# Editing a minibinder against a DUF3303 domain-containing protein

The target was a DUF3303 domain-containing protein from the TACK group.

Target sequence: MTFGFIIFYKVKRMTPEEAQKAREEWSKFRRMTAREELAEEPGGGGVRMVGEYSHCWGMPYSGFLVVESEDLKSFHEWWHKFRELTRWYVDEVHTVISQKVEHV

Starting binder: GKLSEEDSERVLDLIYDYVENGGSISVSELFRRLIEIAGDNVDVSDDVLVMNIRHDGIPFSVVVSSRPISEEEVRARLKDDKDYMLFLVFEDN

In silico complex, binder last:
């Protein structure tokens, strides 16, 4: 069973220097997430970031992420790292948890 | 109030088991068990349960709803935490 996670986020107003730092930190985190996905561990090695979207027109968010995992505890560990990294510039995070539809 | 680290882990484990096992217990029983763990630290009204979690030192709210709920209503129920996780739990009966 694969779970899907939609993570809506709001960023604070930032100076250009802060925005550049945030982008660099986020880029490193994305690469770490991708490296952990490729790890050959039982259960798929954690989480996969399957989409990253800027702007939520008609909604009060800066953007959202789409993440997948077969294991809710693996997602929770990833989410902890995500929040630790981003808390200084992401003011709010709203996560919706769902089940991915599998087609035969 | 916020749940202790231990009670936070217990409610998260319970919710995760419920979601992963395809509703092996009823929604009413899930709510009853969550309330039993959370005690005075849970806000329950109109089929929506809100708990303030602390897990590994990170605070966030957990919202469990047995009905569709708008973002505006969720925000109105949140106290101090701006981070939340929403679990929609329906029985298919």
């Amino acid at each position: 069973m694969t779970f899907g996670f939609i993570i809506f986020y709001k960023v604070k107003r930032m100076t250009p220097e802060e925005a550049q730092k945030a982008r660099e930190e986020w880029s490193k985190f994305r690469r770490m997430t991708a490296r952990e996905e490729l790890a050959e561990e039982p259960g798929g090695g954690g989480v996969r970031m399957v989409g990253e979207y800027s702007h939520c027109w008609g909604m009060p968010y800066s953007g959202f992420l789409v993440v997948e995992s077969e294991d809710l505890k693996s997602f929770h560990e990833w989410w902890h790292k995500f929040r630790e990294l981003t808390r200084w510039y992401v003011d709010e995070v709203h996560t919706v948890i769902s089940q991915k539809v599998e087609h035969v | 109030g916020k749940l202790s680290e231990e009670d936070s882990e217990r409610v998260l484990d319970l919710i995760y088991d419920y979601v992963e096992n395809g509703g092996s217990i009823s929604v009413s029983e899930l709510f009853r068990r969550l309330i039993e763990i959370a005690g005075d630290n849970v806000d329950v009204s109109d089929d929506v349960l809100v708990m303030n979690i602390r897990h590994d030192g990170i605070p966030f709210s957990v919202v469990v709803s047995s009905r569709p709920i708008s973002e505006e209503e969720v925000r109105a129920r949140l106290k101090d935490d701006k981070d939340y996780m929403l679990f929609l739990v329906f029985e298919d009966n």

Every structure and binding outcome described here was computed rather than measured.

## 1. I58A and F87Y

Versus the starting design, the I58A/F87Y mutant was predicted to be the weaker binder. The edits shortened a hydrophobic side chain on binder strand 3 and added a hydroxyl on strand 4. Neither design could be placed reliably on the target, so contacts offered no explanation. The starting design was retained.

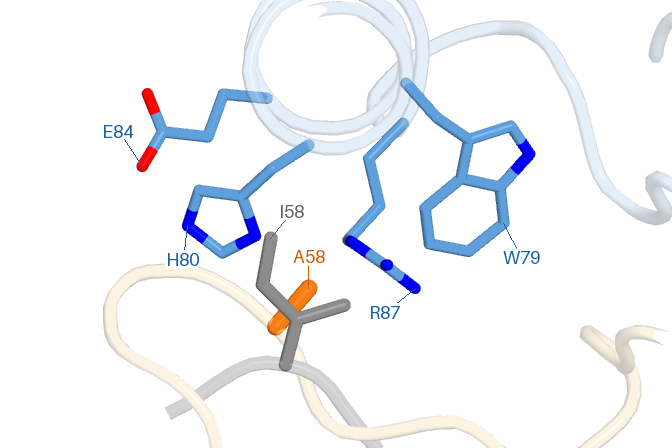
I58A with target W79, H80, E84 and R87, showing the old side chain in gray, the new one in orange and target residues in blue. Throughout, dashed lines are the polar contacts of just the one model drawn; only those that persist from model to model count as bonds in the text.

## 2. P59M and K82Y

With P59M and K82Y, predicted binding weakened. A flexible methionine replaced a proline in binder strand 3, and an aromatic ring replaced a positive charge in a loop. The binder's placement remained uncertain, leaving the cause unclear, and both edits were dropped.

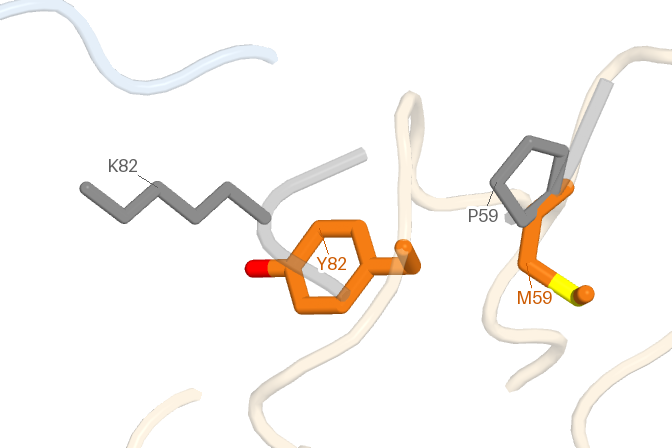
K82Y and P59M, with the old binder overlaid on the new pose and no target residue near enough to draw.

## 3. Y84S

Y84S was predicted to help binding greatly. The binder now took a defined position, with S84 on strand 4 forming backbone-to-backbone hydrogen bonds with target V93 and T95, as neighbouring strands do in a sheet. It also hydrogen-bonded to target H94. The contacts did not reveal why the tyrosine version had failed to settle there. This mutant became the best design so far.

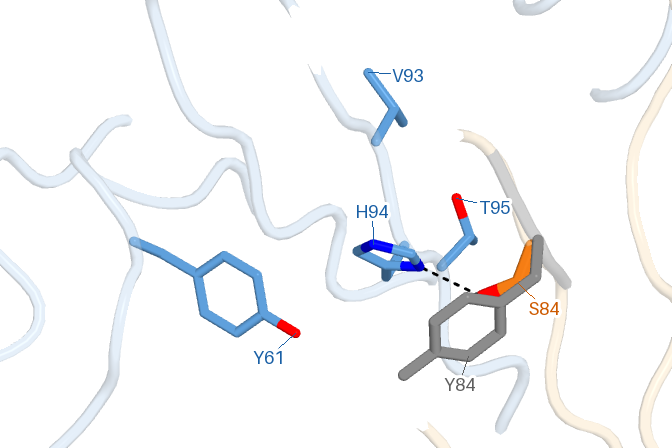
Y84S with target Y61, V93, H94 and T95.

## 4. D56R and F87Y

After D56R and F87Y, the binder was predicted to hold the target more tightly than the best design so far. Loop residue 56 still lay against target H80, but exchanged a backbone hydrogen bond to it for a salt bridge with target E77, whose negative charge suits arginine better than aspartate. Binder Y87 stayed against target I97 and added a hydrogen bond to target H76. Either edit could have contributed, and both were kept.

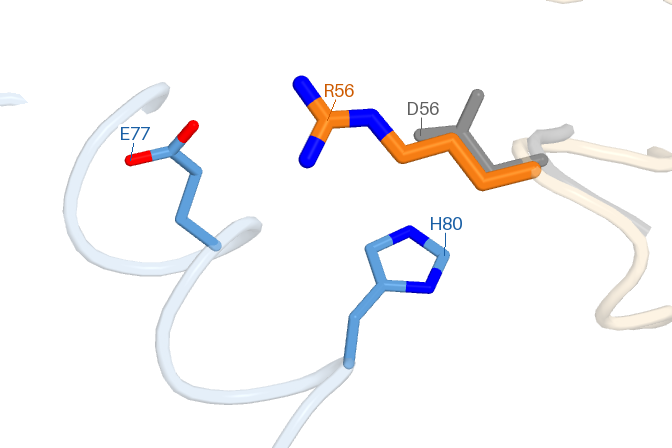
D56R with target E77 and H80.

## 5. D13E and D83P

When D13E and D83P were introduced, the modelled complex was far weaker. The binder no longer had a dependable pose. Its D13, on helix 1, had made no lasting contact, whereas D83, on strand 4, had touched target W79, formed a salt bridge with R83 and hydrogen-bonded to the V93 backbone. Proline lacks both the charge and a backbone NH, making D83P the likelier cause. Neither edit was kept.

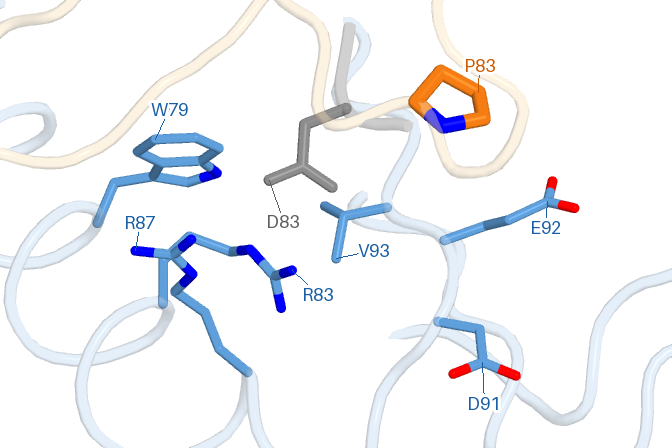
D83P with target W79, R83, R87, D91, E92 and V93.

## 6. Y16Q and S84A

Versus the best design so far, the Y16Q/S84A mutant was predicted to be much the weaker binder. On helix 1, Y16 had covered target L72, K73 and H76 and hydrogen-bonded to H76. Glutamine bonded to the target backbone at E70 and L72 but packed only against L72. Binder A84 lost serine's hydrogen bonds to the target strand. Two parts of the interface thus appeared to loosen together, and the edits were discarded.

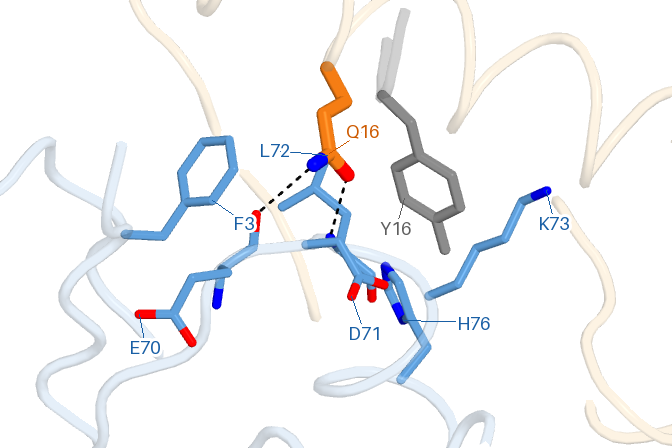
Y16Q with target F3, E70, D71, L72, K73 and H76.

## 7. E71L and S84F

With E71L and S84F, predicted binding improved. On binder helix 3, E71 had contacted target M59 and Y61, while leucine rested against target F8. Binder F84 preserved the strand pairing and packed against target H94 in place of serine's hydrogen bond. Binder R75 also gained packing with target H94, and binder M85 with target F75. More nonpolar contact plausibly explained the gain, and both edits were carried forward.

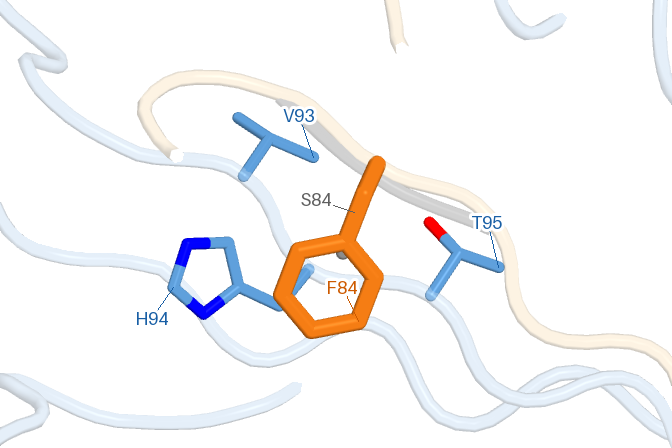
S84F with target V93, H94 and T95.

## 8. R75K and L86Y

Together, R75K and L86Y were predicted to hurt binding badly. On helix 3, R75 had formed a salt bridge with target E92 and leaned on H94, but lysine only hydrogen-bonded to target Y61. On strand 4, Y86 kept the backbone pairing with target T95 and lost it with I97. Either loss could have mattered, and both edits were rejected.

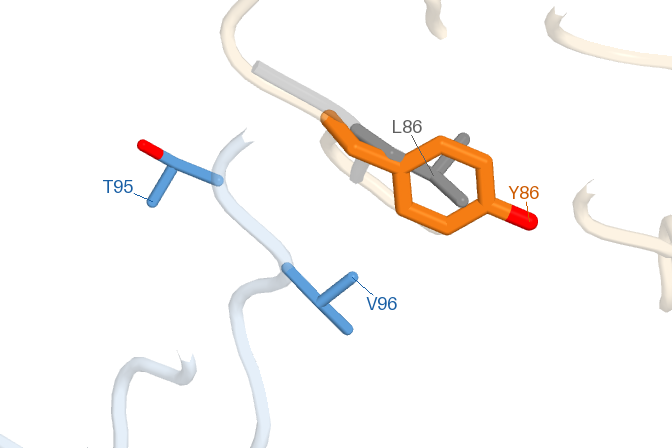
L86Y with target T95 and V96.

## 9. R56Y and I58S

After R56Y and I58S, the binder's predicted hold was far looser than that of the best design so far. Tyrosine touched target E77 and H80 but could not replace arginine's salt bridge. Binder I58 had nestled against target W79, H80 and R83, whereas serine offered only a hydrogen bond to H80. The lost charge and hydrophobic bulk probably outweighed that bond, and neither edit stayed.

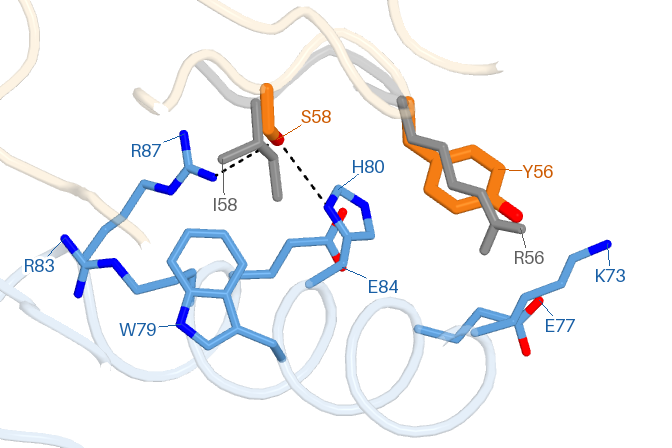
I58S and R56Y with target K73, E77, W79, H80, R83, E84 and R87.

## 10. H55D and F90Y

When H55D and F90Y were introduced, the modelled complex was tighter. On binder strand 2, H55 had only grazed target H80. Aspartate hydrogen-bonded to target H76, while binder Y87 lost its bond to that histidine. Binder G57 and I58 also gained contact with target R87. Binder loop position 90 made no persistent contact before or after, so H55D seemed the likelier contributor, though it was not tested alone. Both edits were kept.

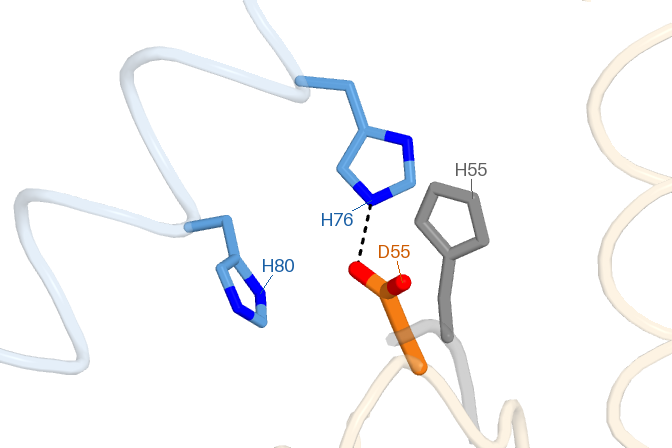
H55D with target H76 and H80.

## 11. R56D and R75K

The R56D/R75K mutant was predicted to bind far more weakly than the best design so far. Binder D56 lost the salt bridge to target E77 and scarcely reached H80. Binder K75 still touched target H94 but lacked the hydrogen bond that R75 now made to target Y61. Reversing the charge that had complemented E77 was a plausible cause, although the second edit may have shared in it. Both were dropped.

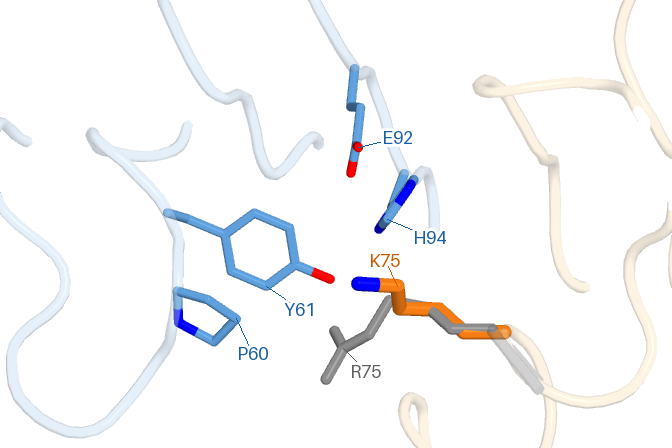
R75K with target P60, Y61, E92 and H94.

## 12. R56H

With R56H alone, predicted binding weakened sharply. Histidine remained against target H80, but the salt bridge with E77 disappeared, and the binder's neighbouring G57 and I58 let go of target R87. Histidine is shorter than arginine and usually neutral, so this single edit suggested that reaching E77 with a positive charge helped anchor the loop. R56 was retained.

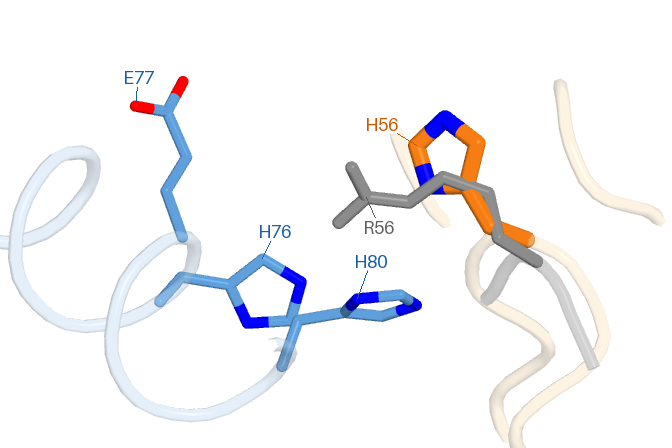
R56H with target H76, E77 and H80.

## 13. I58E and L86K

The pair I58E and L86K was predicted to harm binding severely. Glutamate formed a salt bridge with target R87 but gave up isoleucine's broad packing across target W79, H80, R83, E84 and R87. Binder K86 maintained the strand pairing and added contact with target V96, while binder L71 and R75 slipped off target F8 and H94. The new salt bridge apparently could not compensate for the lost packing, and the mutant was set aside.

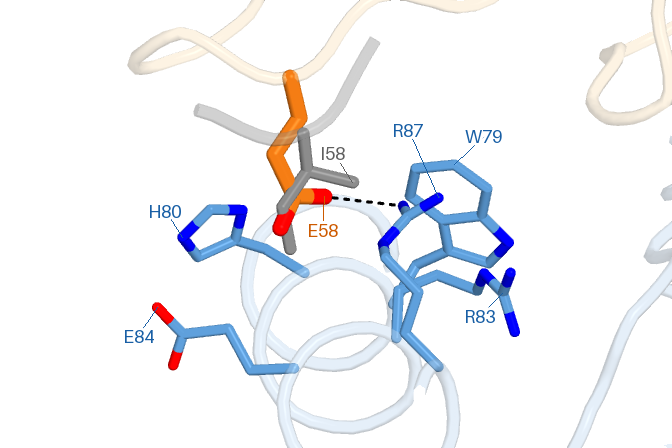
I58E with target W79, H80, R83, E84 and R87.

## 14. R56K and R75M

After R56K and R75M, the binder was expected to grip more loosely than the best design so far. Lysine touched target H80 but did not bridge to E77, suggesting that arginine's reach or geometry mattered as well as its charge. Methionine stayed against target H94 without the hydrogen bond to Y61. Each edit preserved packing while losing a polar interaction, and neither was kept.

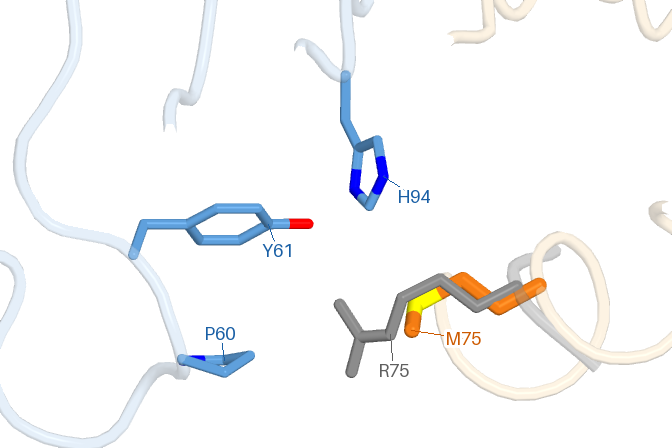
R75M with target P60, Y61 and H94.

## 15. P59D and F84Y

When P59D and F84Y were introduced, the modelled complex was about as tight as before. Binder P59 had only brushed target R87, and aspartate found no stable partner. Binder Y84 reproduced phenylalanine's pairing with target V93 and T95 and its packing against H94, so the hydroxyl appeared to add little. The best design so far stayed unchanged.

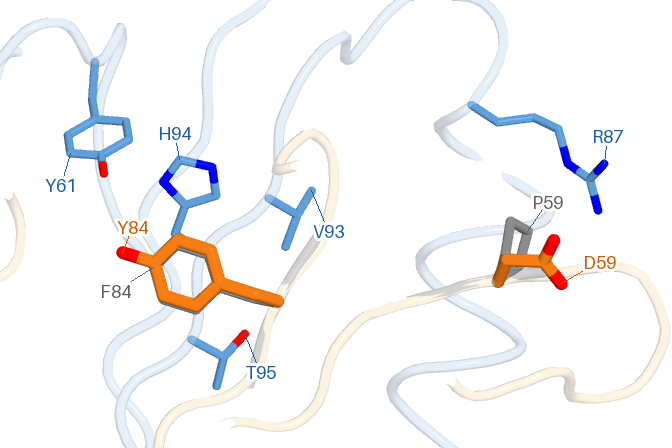
F84Y and P59D with target Y61, R87, V93, H94 and T95.

## 16. Y16K and R75H

Versus the best design so far, the Y16K/R75H mutant was predicted to be the weaker binder. Lysine retained contact with target L72 but lost tyrosine's packing against K73 and its hydrogen bond to H76. Binder H75 only skimmed target E92 and H94, with no bond to Y61. Losing the ring at one position and the reach at the other could both have contributed. The edits were discarded.

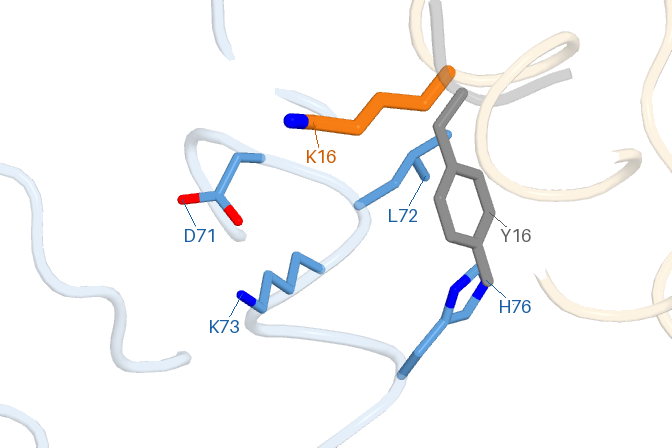
Y16K with target D71, L72, K73 and H76.

## 17. K82R and Y87F

With K82R and Y87F, computed binding improved. Binder K82 had only hydrogen-bonded through its backbone to target H94. Arginine kept that bond, paired with the backbone of target V93 and hydrogen-bonded to the backbones of target R87, V90 and D91. This network may have outweighed repulsion from the nearby target R83 and R87. Binder F87 still rested on target I97, and the removed hydroxyl had already lost its target partner. Both edits were carried forward.

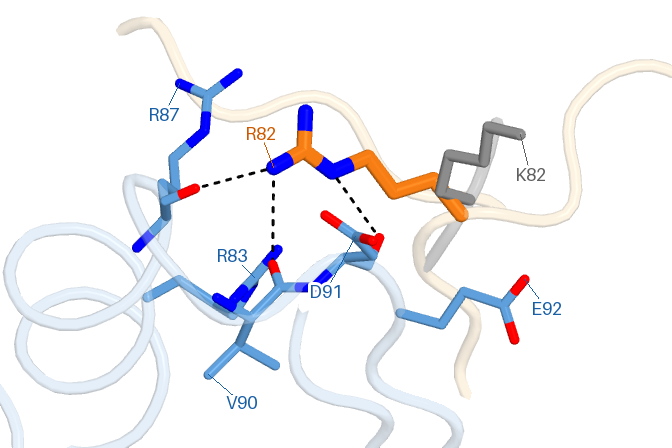
K82R with target R83, R87, V90, D91 and E92.

## 18. R82N and F84Y

Combined, R82N and F84Y were predicted to hurt binding greatly. The shorter asparagine lost arginine's hydrogen-bond network and made only glancing contact with target H94. Binder Y84 kept phenylalanine's contacts and had been tolerated in mutant 15, which pointed to R82N as the likelier cause. Neither edit was kept.

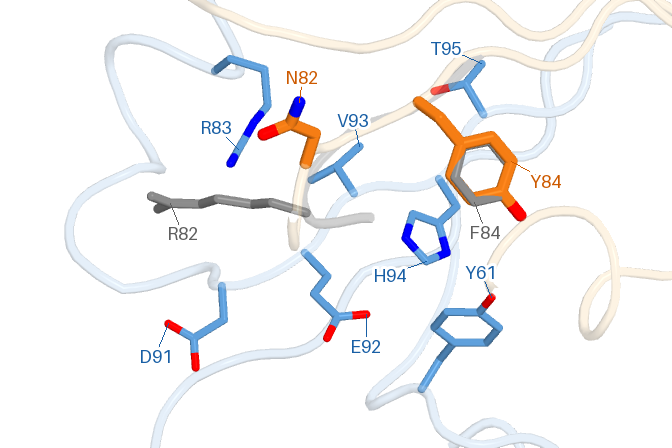
R82N and F84Y with target Y61, R83, D91, E92, V93, H94 and T95.

## 19. D55P

After D55P, the binder was predicted to hold on far more loosely than the best design so far. Proline touched target H76 but lost aspartate's hydrogen bond to it, along with the backbone bond to target H80. Binder I58 also lost packing with target R87, and binder D83 with target W79. Proline's rigid ring may have distorted the region besides removing those bonds. D55 was retained.

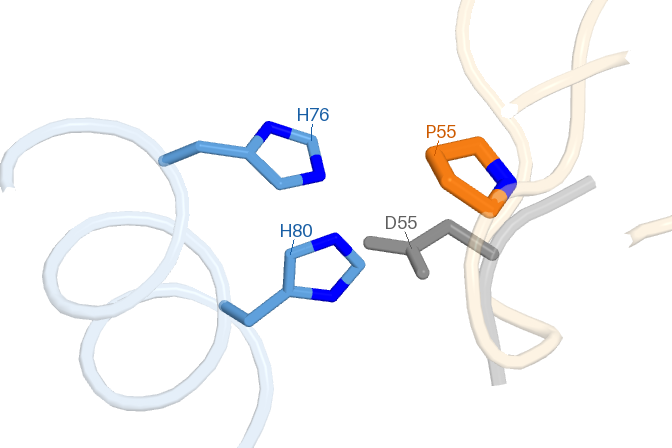
D55P with target H76 and H80.

## What this target wants from a binder

The best design overall was mutant 17, predicted to bind far better than the start and modelled with a confident interface. Its net edits were H55D, D56R, E71L, K82R, Y84F and F90Y.

Final binder: GKLSEEDSERVLDLIYDYVENGGSISVSELFRRLIEIAGDNVDVSDDVLVMNIRDRGIPFSVVVSSRPISLEEVRARLKDDRDFMLFLVYEDN

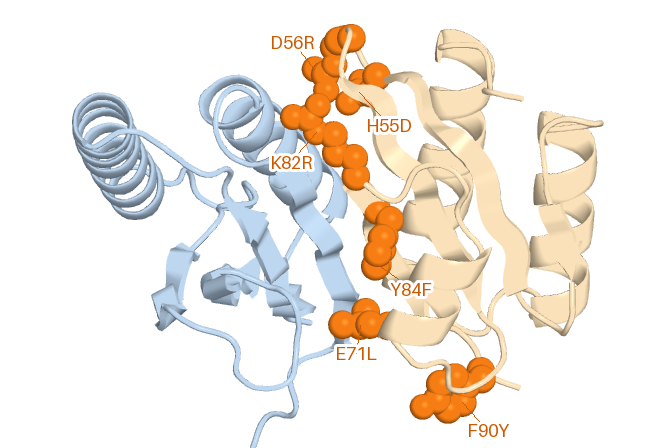
The final complex, with the target in pale blue, the binder in pale orange and side chains that differ from the start as orange spheres.

The predictions favored a binder whose backbone at 82, 84 and 86 paired with target V93, T95 and I97. Along that stretch, they favored arginine at 82 to bond to the target backbone, aspartate at 83 opposite target R83, an aromatic ring at 84 against target H94, and phenylalanine at 87 against target I97.

Beside the target helix, they favored binder aspartate at 55 for target H76, arginine at 56 for target E77, hydrophobic isoleucine at 58 over target W79 and H80, and tyrosine at 16 against target L72 and H76. On binder helix 3, leucine at 71 met target F8, and arginine at 75 met target E92 and H94. Of these preferences, those at 55 and 56 had support from single edits, while the rest were inferred from pairs.

The predictions argued against proline at binder 55 or 83, and against swapping the packing residues at 16 and 58 for polar or charged ones. Every mutant that replaced the binder's L86, or its arginine at 56, 75 or 82, also fared worse, even when lysine preserved the charge at 56 or 75.